# A minibinder on the loops of TNF superfamily member 14

The surface at issue on TNF superfamily member 14, here from Sauria, is a patchwork of loops around a short stretch of strand and a turn of helix. Its partner is a minibinder of 74 residues. All structures here are predictions, and every effect on binding is computed from them rather than measured.

Target: EKPAAHLTGRSSRESENGTLQWEHTKGLAFWRDLRYQGRALVCSKPGYYYVYSRLYLWMHGCPGSQTNPFFTHSVYKKTPRYPEEMLVLSNTLPYCDRADEGTWSRNSFLGGIVHLEEKDQLYVKAMPSSLVRVKDGTRTYFGAFMI

Starting binder: GDDDDPELQELIADLIEAGQPVMISRRLFDRLRRYAASSRRYFKGRRVQFELEEQPDGTYLASVTVVDENGRPQ

The predicted pose of the binder on its target:
């Protein structure tokens, strides 16, 4: 069977760079030949992978009006062979874009094909990460599988 | 007055349901802070603990946790 992993949301302290933490063993989460370590999926078998991530976003009391702040949802690749992380999938959306709403919610989905070599890492950033709702594993997840 | 502010009642219920810190507006943060400061440690018969934090980037986080008599999360 080919490498695959599916991770679900996990509550974490907001980090300076927004890197998300994941649940990797409970509920819908699993891994097979694609290990979860730190906050990343780590490649052991080189190849092309379909990589995906969905975030459910939620905020109360949006002020709306004059400025619409932006939310950024990103997947990064980091390889031991280069000093810099590489943005491989990205989505940006305005959040809190309607005045006087009690609750604002949206989703963001990323999917694409990424080439991975041994020990390459994939991880997800969300800025601001405090918008991400993690309780529902059907709406917030991150995964990959070799094609 | 906890029952005379339906917006705060809905917010508190949603924060309990979320089970995590949630970004809220400054307006709601200030109102929730005043509510919490009035020594209200109960919500619909359950003991609760509020955590309110202004972030360095100017955003506001709130959480509400149902706790036991020793302050431990339920």
């Amino acid at each position: 069977e080919k490498p695959a992993a599916h991770l679900t949301g996990r509550s974490s302290r907001e980090s300076e760079n927004g890197t998300l933490q994941w649940e990797h063993t409970k509920g819908l989460a699993f891994w097979r030949d694609l290990r979860y370590q730190g906050r990343a999926l780590v490649c052991s078998k080189p190849g092309y992978y379909y990589v995906y991530s969905r975030l459910y976003l939620w905020m109360h009391g949006c002020p709306g009006s004059q400025t619409n702040p932006f939310f950024t949802h990103s997947v990064y690749k980091k390889t031991p062979r280069y000093p810099e992380e590489m943005l491989v999938l990205s989505n940006t959306l305005p959040y809190c874009d309607r005045a006087d709403e009690g609750t604002w919610s949206r989703n963001s989905f990323l999917g694409g094909i990424v080439h991975l070599e041994e020990k390459d890492q994939l991880y997800v950033k969300a800025m601001p990460s405090s918008l991400v709702r993690v309780k529902d594993g059907t709406r917030t997840y991150f995964g990959a599988f070799m094609i | 007055g906890d029952d005379d502010d339906p917006e705060l009642q809905e917010l508190i219920a949603d924060l309990i349901e979320a089970g995590q810190p949630v970004m809220i507006s400054r307006r709601l943060f200030d109102r929730l802070r005043r509510y919490a400061a009035s020594s209200r440690r109960y919500f619909k018969g359950r003991r609760v603990q509020f955590e309110l934090e202004e972030q360095p980037d100017g955003t506001y986080l709130a959480s509400v946790t149902v706790v036991d008599e020793n302050g431990r999360p339920q």

The target's site includes Trp58 to Gly61, the run from Pro128 to Lys135, and Arg13, Glu16 and Tyr95. The starting binder cannot be placed on the target with confidence. Each variant is built on the incumbent, the best design so far, and compared with it.

## The binder's first helix and the following loop

The first variant changes Leu11 to Gln in the binder's first helix, with Val22 to Met and Ser25 to Leu in the following loop. Computed binding goes down. Neither design has a reliable pose, so contacts offer no explanation, and the starting binder stays.

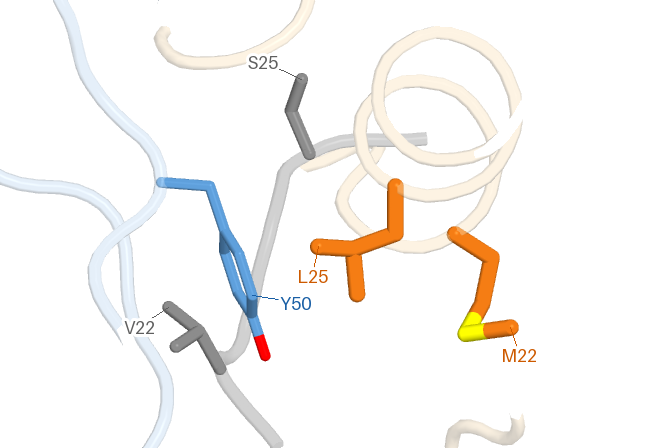
Ser25 to Leu and Val22 to Met near target Tyr50, with the old binder laid onto the new pose; in close-ups, old side chains are gray, new ones orange and target residues blue. In every panel, a dashed line is a polar contact in that particular model; only those that persist from model to model count as bonds in the text.

With Glu10 to Asp in that helix, and Ile24 to Val and Pro56 to Ala in loops, the modelled interaction gets stronger. A pose emerges in which Val24 grazes the target's Met59 and His60, while Asp10 and Ala56 make no lasting contact. The mutations may help the binder's own shape, though none can be credited alone. All three pass into the new incumbent.

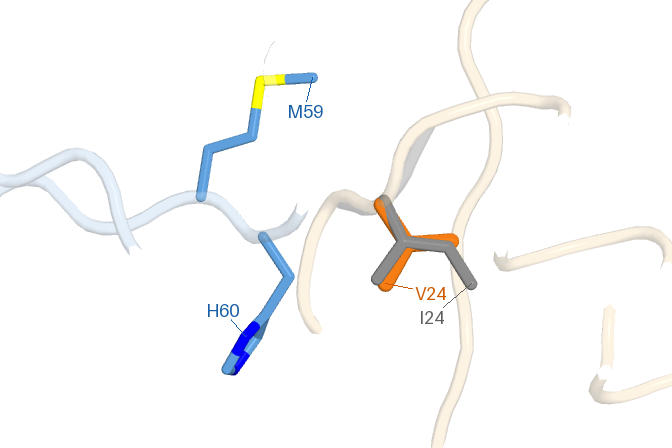
Ile24 to Val beside target Met59 and His60.

Next come Ala18 to Asn in the first helix, Met23 to Pro in the loop and Leu61 to Ile in the second strand. Computed binding falls sharply, and the pose becomes uncertain. In the incumbent, Ala18 brushes target Arg133 and Leu61 rests on target Ser130. Met23 nestles among the target's Met59, Tyr95, Pro128, Ser130 and Leu131, and forms a backbone hydrogen bond with its His60. Proline lacks both methionine's reach and a backbone NH, making it the likeliest culprit.

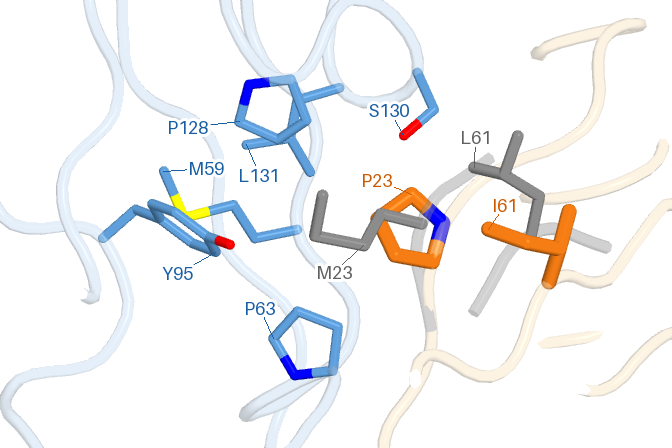
Met23 to Pro and Leu61 to Ile among target Met59, Tyr95, Pro128, Ser130 and Leu131.

Changing Pro21 to Tyr and Val24 to Asn, both in the loop, makes the modelled interaction much weaker. No dependable pose remains. Pro21 lies against target Arg13 in the incumbent, and Val24 only skims the target. Proline restrains a backbone and valine favors an extended one, so the pair may help shape this loop.

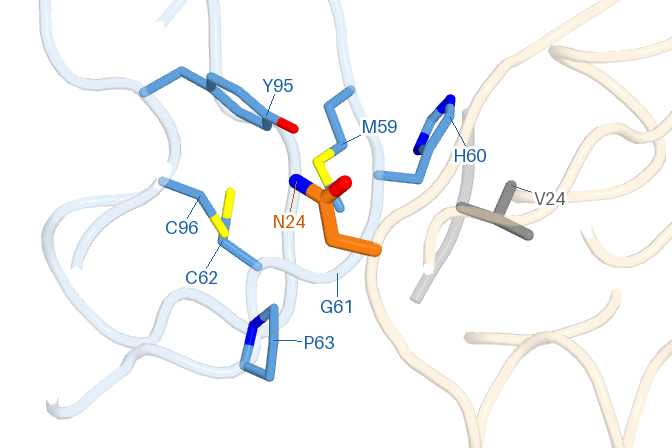
Val24 to Asn near target Met59, His60 and Gly61, with the variant laid onto the earlier pose.

## Around target Arg133 and His60

When Gln9 to Glu in the first helix joins Gln20 to Glu in the loop, computed binding goes up greatly. Position 9 has no stable contact before or after. Gln20 leans on target Arg133 and hydrogen-bonds to the backbone of target Val132 and Val134. Glu20 instead forms a salt bridge with Arg133, lies along Arg133 to Lys135, and bonds to the backbone of Val134 and Lys135. A carboxylate suits basic side chains and backbone NH groups, so Glu20 probably drives the gain.

The pose also shifts. Binder Val22 now meets Arg133, and Thr59 rests on target Pro128 and hydrogen-bonds to target Ser130. Binder Asp14 gives up its salt bridge with Arg133 and its hydrogen bond to target His60. This variant becomes the incumbent.

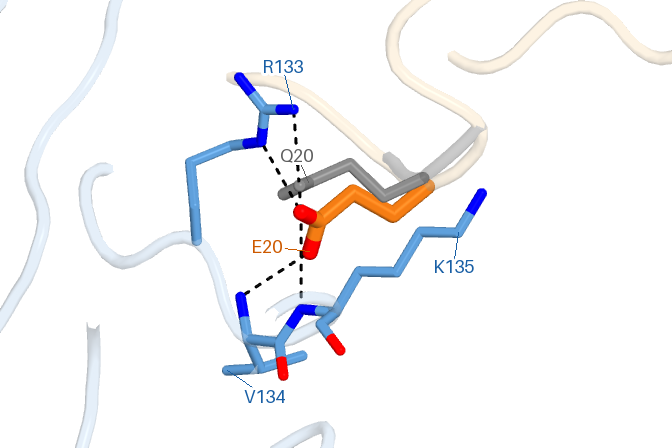
Gln20 to Glu beside target Arg133, Val134 and Lys135, with the old binder laid onto the new pose.

Three loop mutations, Val24 to Ile, Glu69 to Ala and Pro73 to Arg, weaken the modelled interaction. Ile24 grazes the same target residues as valine, and positions 69 and 73 have no persistent contact. Binder Asp14 and Ala18 even gain hydrogen bonds, to target His60 and Arg133 respectively. The contacts leave this loss unexplained.

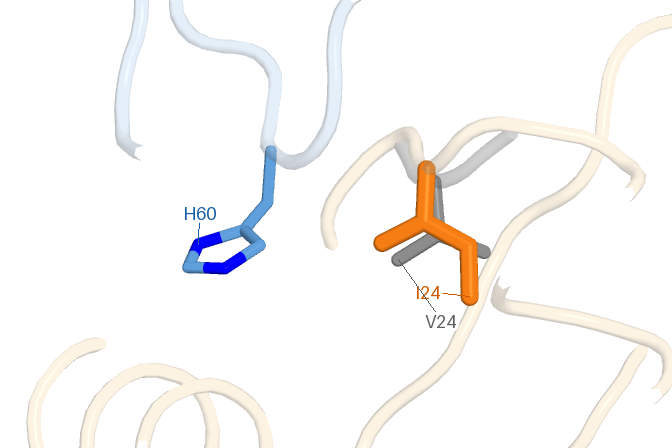
Val24 to Ile next to target His60.

Leu15 to Asn in the first helix, with Gly19 to Tyr and Ser25 to Glu in the loop, sends computed binding far down. The binder can no longer be placed reliably. In the incumbent, Leu15 and Gly19 lightly touch target His60 and Lys135 respectively, while Ser25 pairs backbones with His60 and hydrogen-bonds to the backbone of target Gly61. Larger residues at 19 and 25 may crowd these close approaches, and asparagine may destabilize the helix.

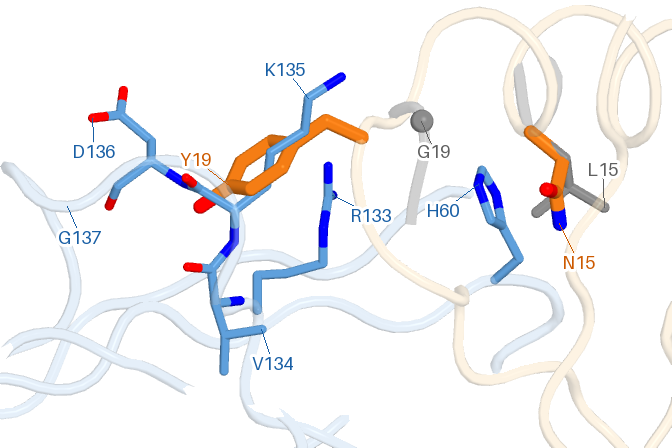
Gly19 to Tyr and Leu15 to Asn near target His60 and Arg133 to Lys135, with the variant laid onto the earlier pose.

A variant combining Glu20 to Gln, Pro21 to Tyr and Leu61 to Thr has a much weaker modelled interaction. Gln20 resumes its earlier hydrogen bonds, without the salt bridge to target Arg133, and the contacts gained by binder Val22 and Thr59 vanish. Tyr21 and Thr61 only brush target Ser130, and a new backbone bond from binder Glu17 to target Lys135 does not compensate. The reversal supports a role for the charge at 20, without isolating it.

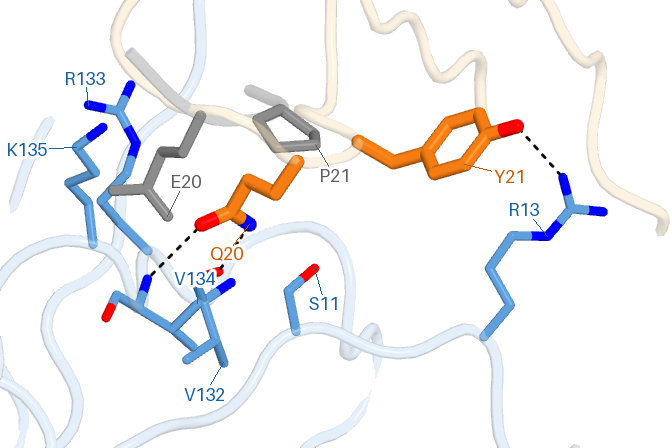
Glu20 to Gln and Pro21 to Tyr near target Arg13 and Val132 to Lys135.

Computed binding drops steeply with Leu11 to Ala, Ala18 to Met and Val22 to Gln. The incumbent sets Leu11 against target His60 and Val22 against target Arg133, with Ala18 just reaching Arg133 and Lys135. The variant has no trustworthy pose, perhaps because it removes nonpolar packing while adding bulk at 18.

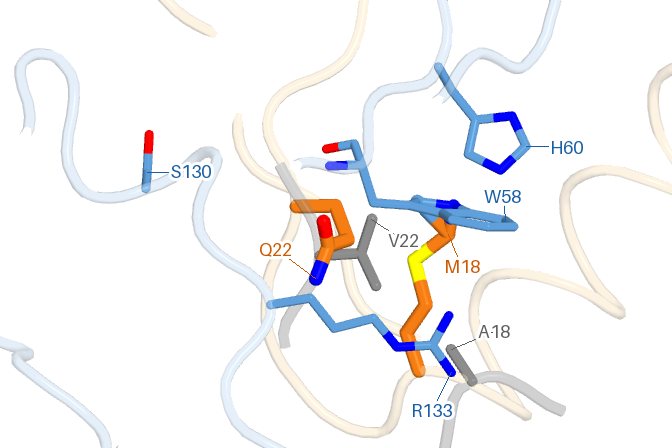
Val22 to Gln and Ala18 to Met near target Trp58, His60 and Arg133.

## The binder's strands and the rim of the site

Leu11 to Asp, Asp57 to Val in a loop and Thr59 to Ile in the second strand leave the modelled interaction far weaker. Asp11 still touches target His60 and adds a hydrogen bond to it, while Val57 loses a light contact with target Pro128 and Ser129. Ile59 stays on Pro128 but has no hydroxyl to offer target Ser130. Although binder Gln55 and Ala18 gain hydrogen bonds to Ser130 and target Arg133 respectively, these apparently cannot replace leucine's nonpolar surface and threonine's fit.

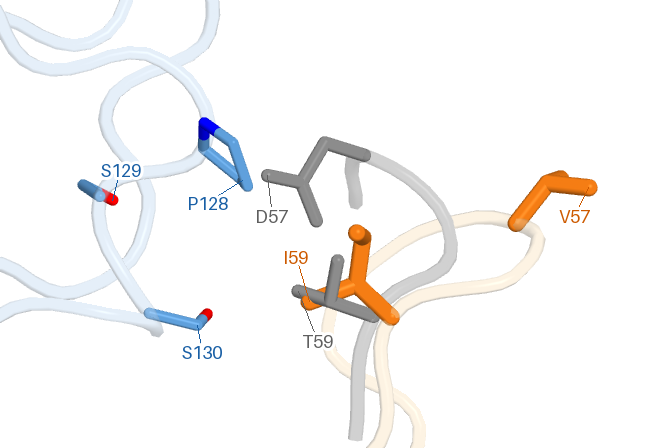
Thr59 to Ile and Asp57 to Val beside target Pro128, Ser129 and Ser130.

With Asp10 to Phe and Ala13 to Asp in the first helix, plus Glu54 to Arg in the first strand, computed binding is essentially unchanged. None of these positions holds a contact before or after, which probably explains their tolerance. The incumbent stays.

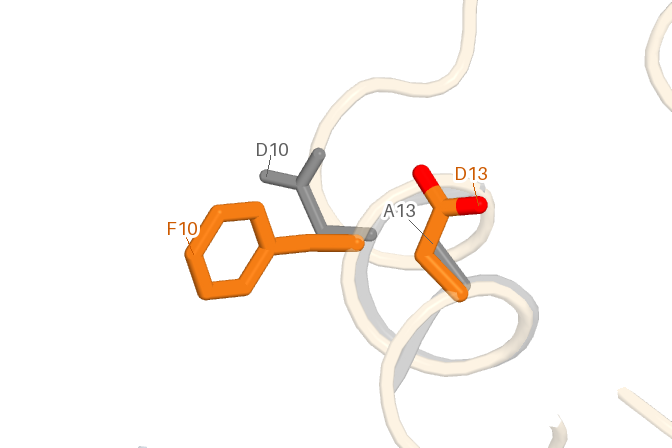
Asp10 to Phe and Ala13 to Asp, with no target residue close enough to draw.

## The central loop and its flanks

Pairing Asp14 to Tyr with Glu20 to Ala weakens the modelled interaction severely. The pose is no longer certain. Alanine cannot supply glutamate's salt bridge or side-chain hydrogen bonds, and tyrosine may be too large where Asp14 rests on target His60.

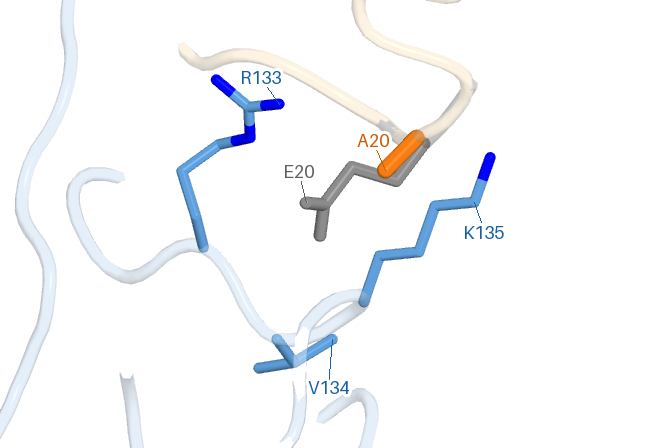
Glu20 to Ala beside target Arg133 to Lys135, with the variant laid onto the earlier pose.

For Val24 to Arg with Ser25 to Gln, computed binding goes down a long way. No reliable placement is found. Both new side chains are long and polar, and may disturb the close backbone pairing of binder Ser25 with target His60.

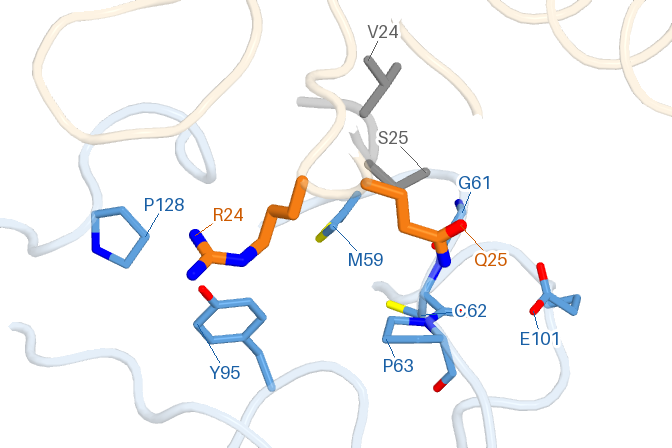
Val24 to Arg and Ser25 to Gln near target Met59, Gly61 and Tyr95, with the variant laid onto the earlier pose.

Glu7 to Arg in the first helix and Val22 to Ala in the loop lower computed binding. Position 7 makes no lasting contact either way. Ala22 loses valine's packing against target Arg133 and merely grazes target His60, suggesting that alanine is too small here.

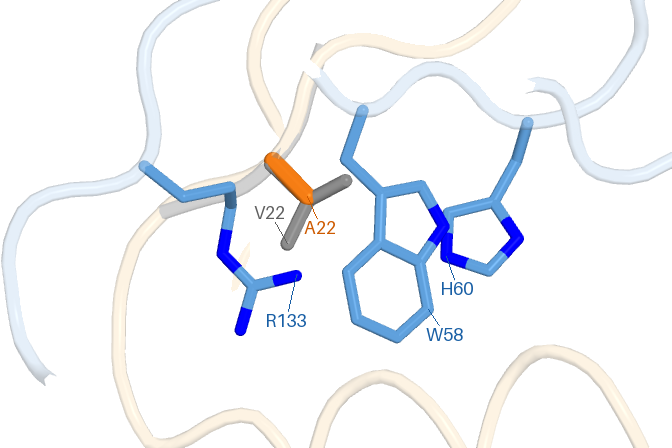
Val22 to Ala among target Trp58, His60 and Arg133.

The modelled interaction becomes much weaker with Glu53 to Gln and Leu61 to His, one in each strand. Neutral Gln53 loses the salt bridge to target Arg13. His61 keeps touching target Ser130 and bonds to its backbone, and binder Ala18 gains a bond to target Arg133, but binder Leu28 comes away from target Gly61. The lost charge pair and packing seem to outweigh the new bonds.

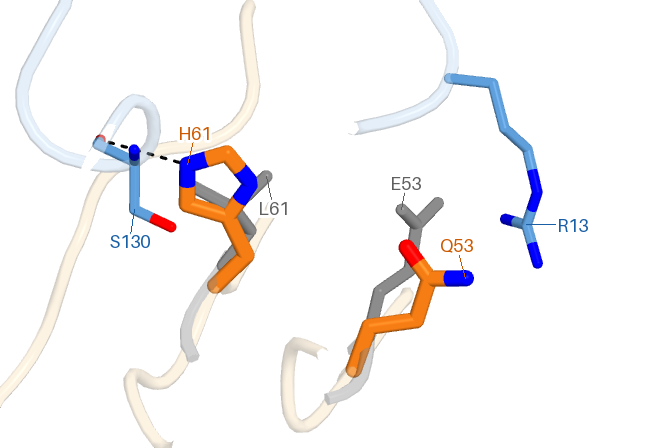
Leu61 to His and Glu53 to Gln with target Ser130 and Arg13.

Glu20 to Ile, Arg27 to Gln in the second helix and Ala56 to Ile bring a large fall in computed binding. The pose is again unresolved. Arg27 has no stable contact to lose, but isoleucine cannot reproduce the polar bonds of Glu20 and may crowd target Glu16, against which Ala56 sits in the incumbent.

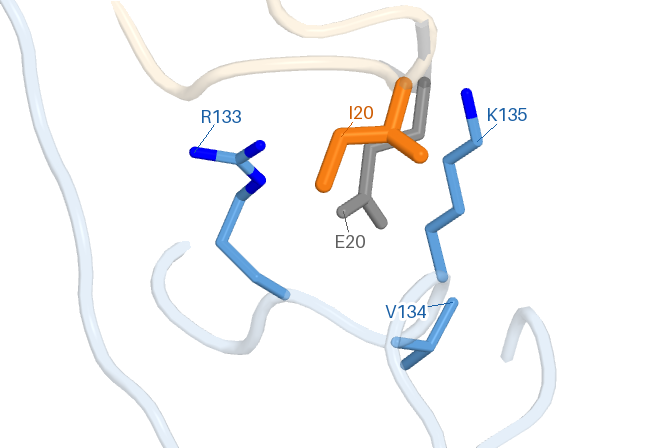
Glu20 to Ile beside target Arg133 to Lys135, with the variant laid onto the earlier pose.

## The interface as a whole

The best design carries Gln9 to Glu, Glu10 to Asp, Gln20 to Glu, Ile24 to Val and Pro56 to Ala. Its interface is predicted with confidence, and its modelled interaction is far stronger than the starting binder's.

Final binder: GDDDDPELEDLIADLIEAGEPVMVSRRLFDRLRRYAASSRRYFKGRRVQFELEEQADGTYLASVTVVDENGRPQ

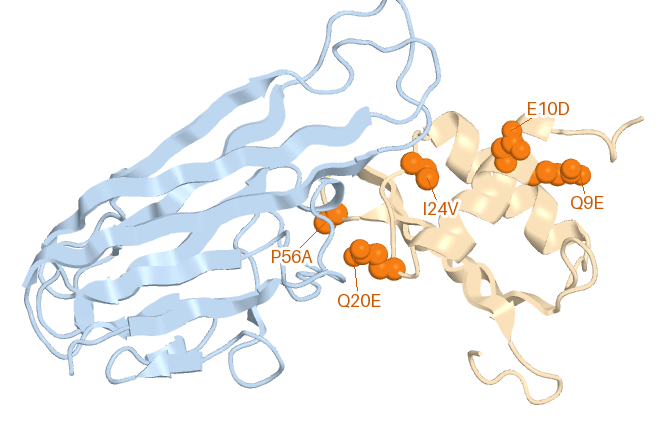
The final complex, with the target pale blue, the binder pale orange and side chains that differ from the start as orange spheres.

Because mutations come in groups, each preference is an inference. The predictions favor a binder loop with glutamate at 20 for the target's Arg133 to Lys135, valine at 22 against Arg133, and methionine at 23 among the target's Met59, Tyr95 and Leu131. Compact Val24 and Ser25 accompany its backbone pairing with target His60.

Around that loop, the models favor leucine at 11 and 28 and aspartate at 14 against His60, glutamate at 53 for target Arg13, and a small residue at 56 beside target Glu16. Threonine at 59 and leucine at 61 cover the target's Pro128 and Ser130. The predictions argue against neutralizing Glu20 or Glu53, putting proline at 23, crowding positions 18, 19, 24 or 25, and trading nonpolar packing for extra hydrogen bonds.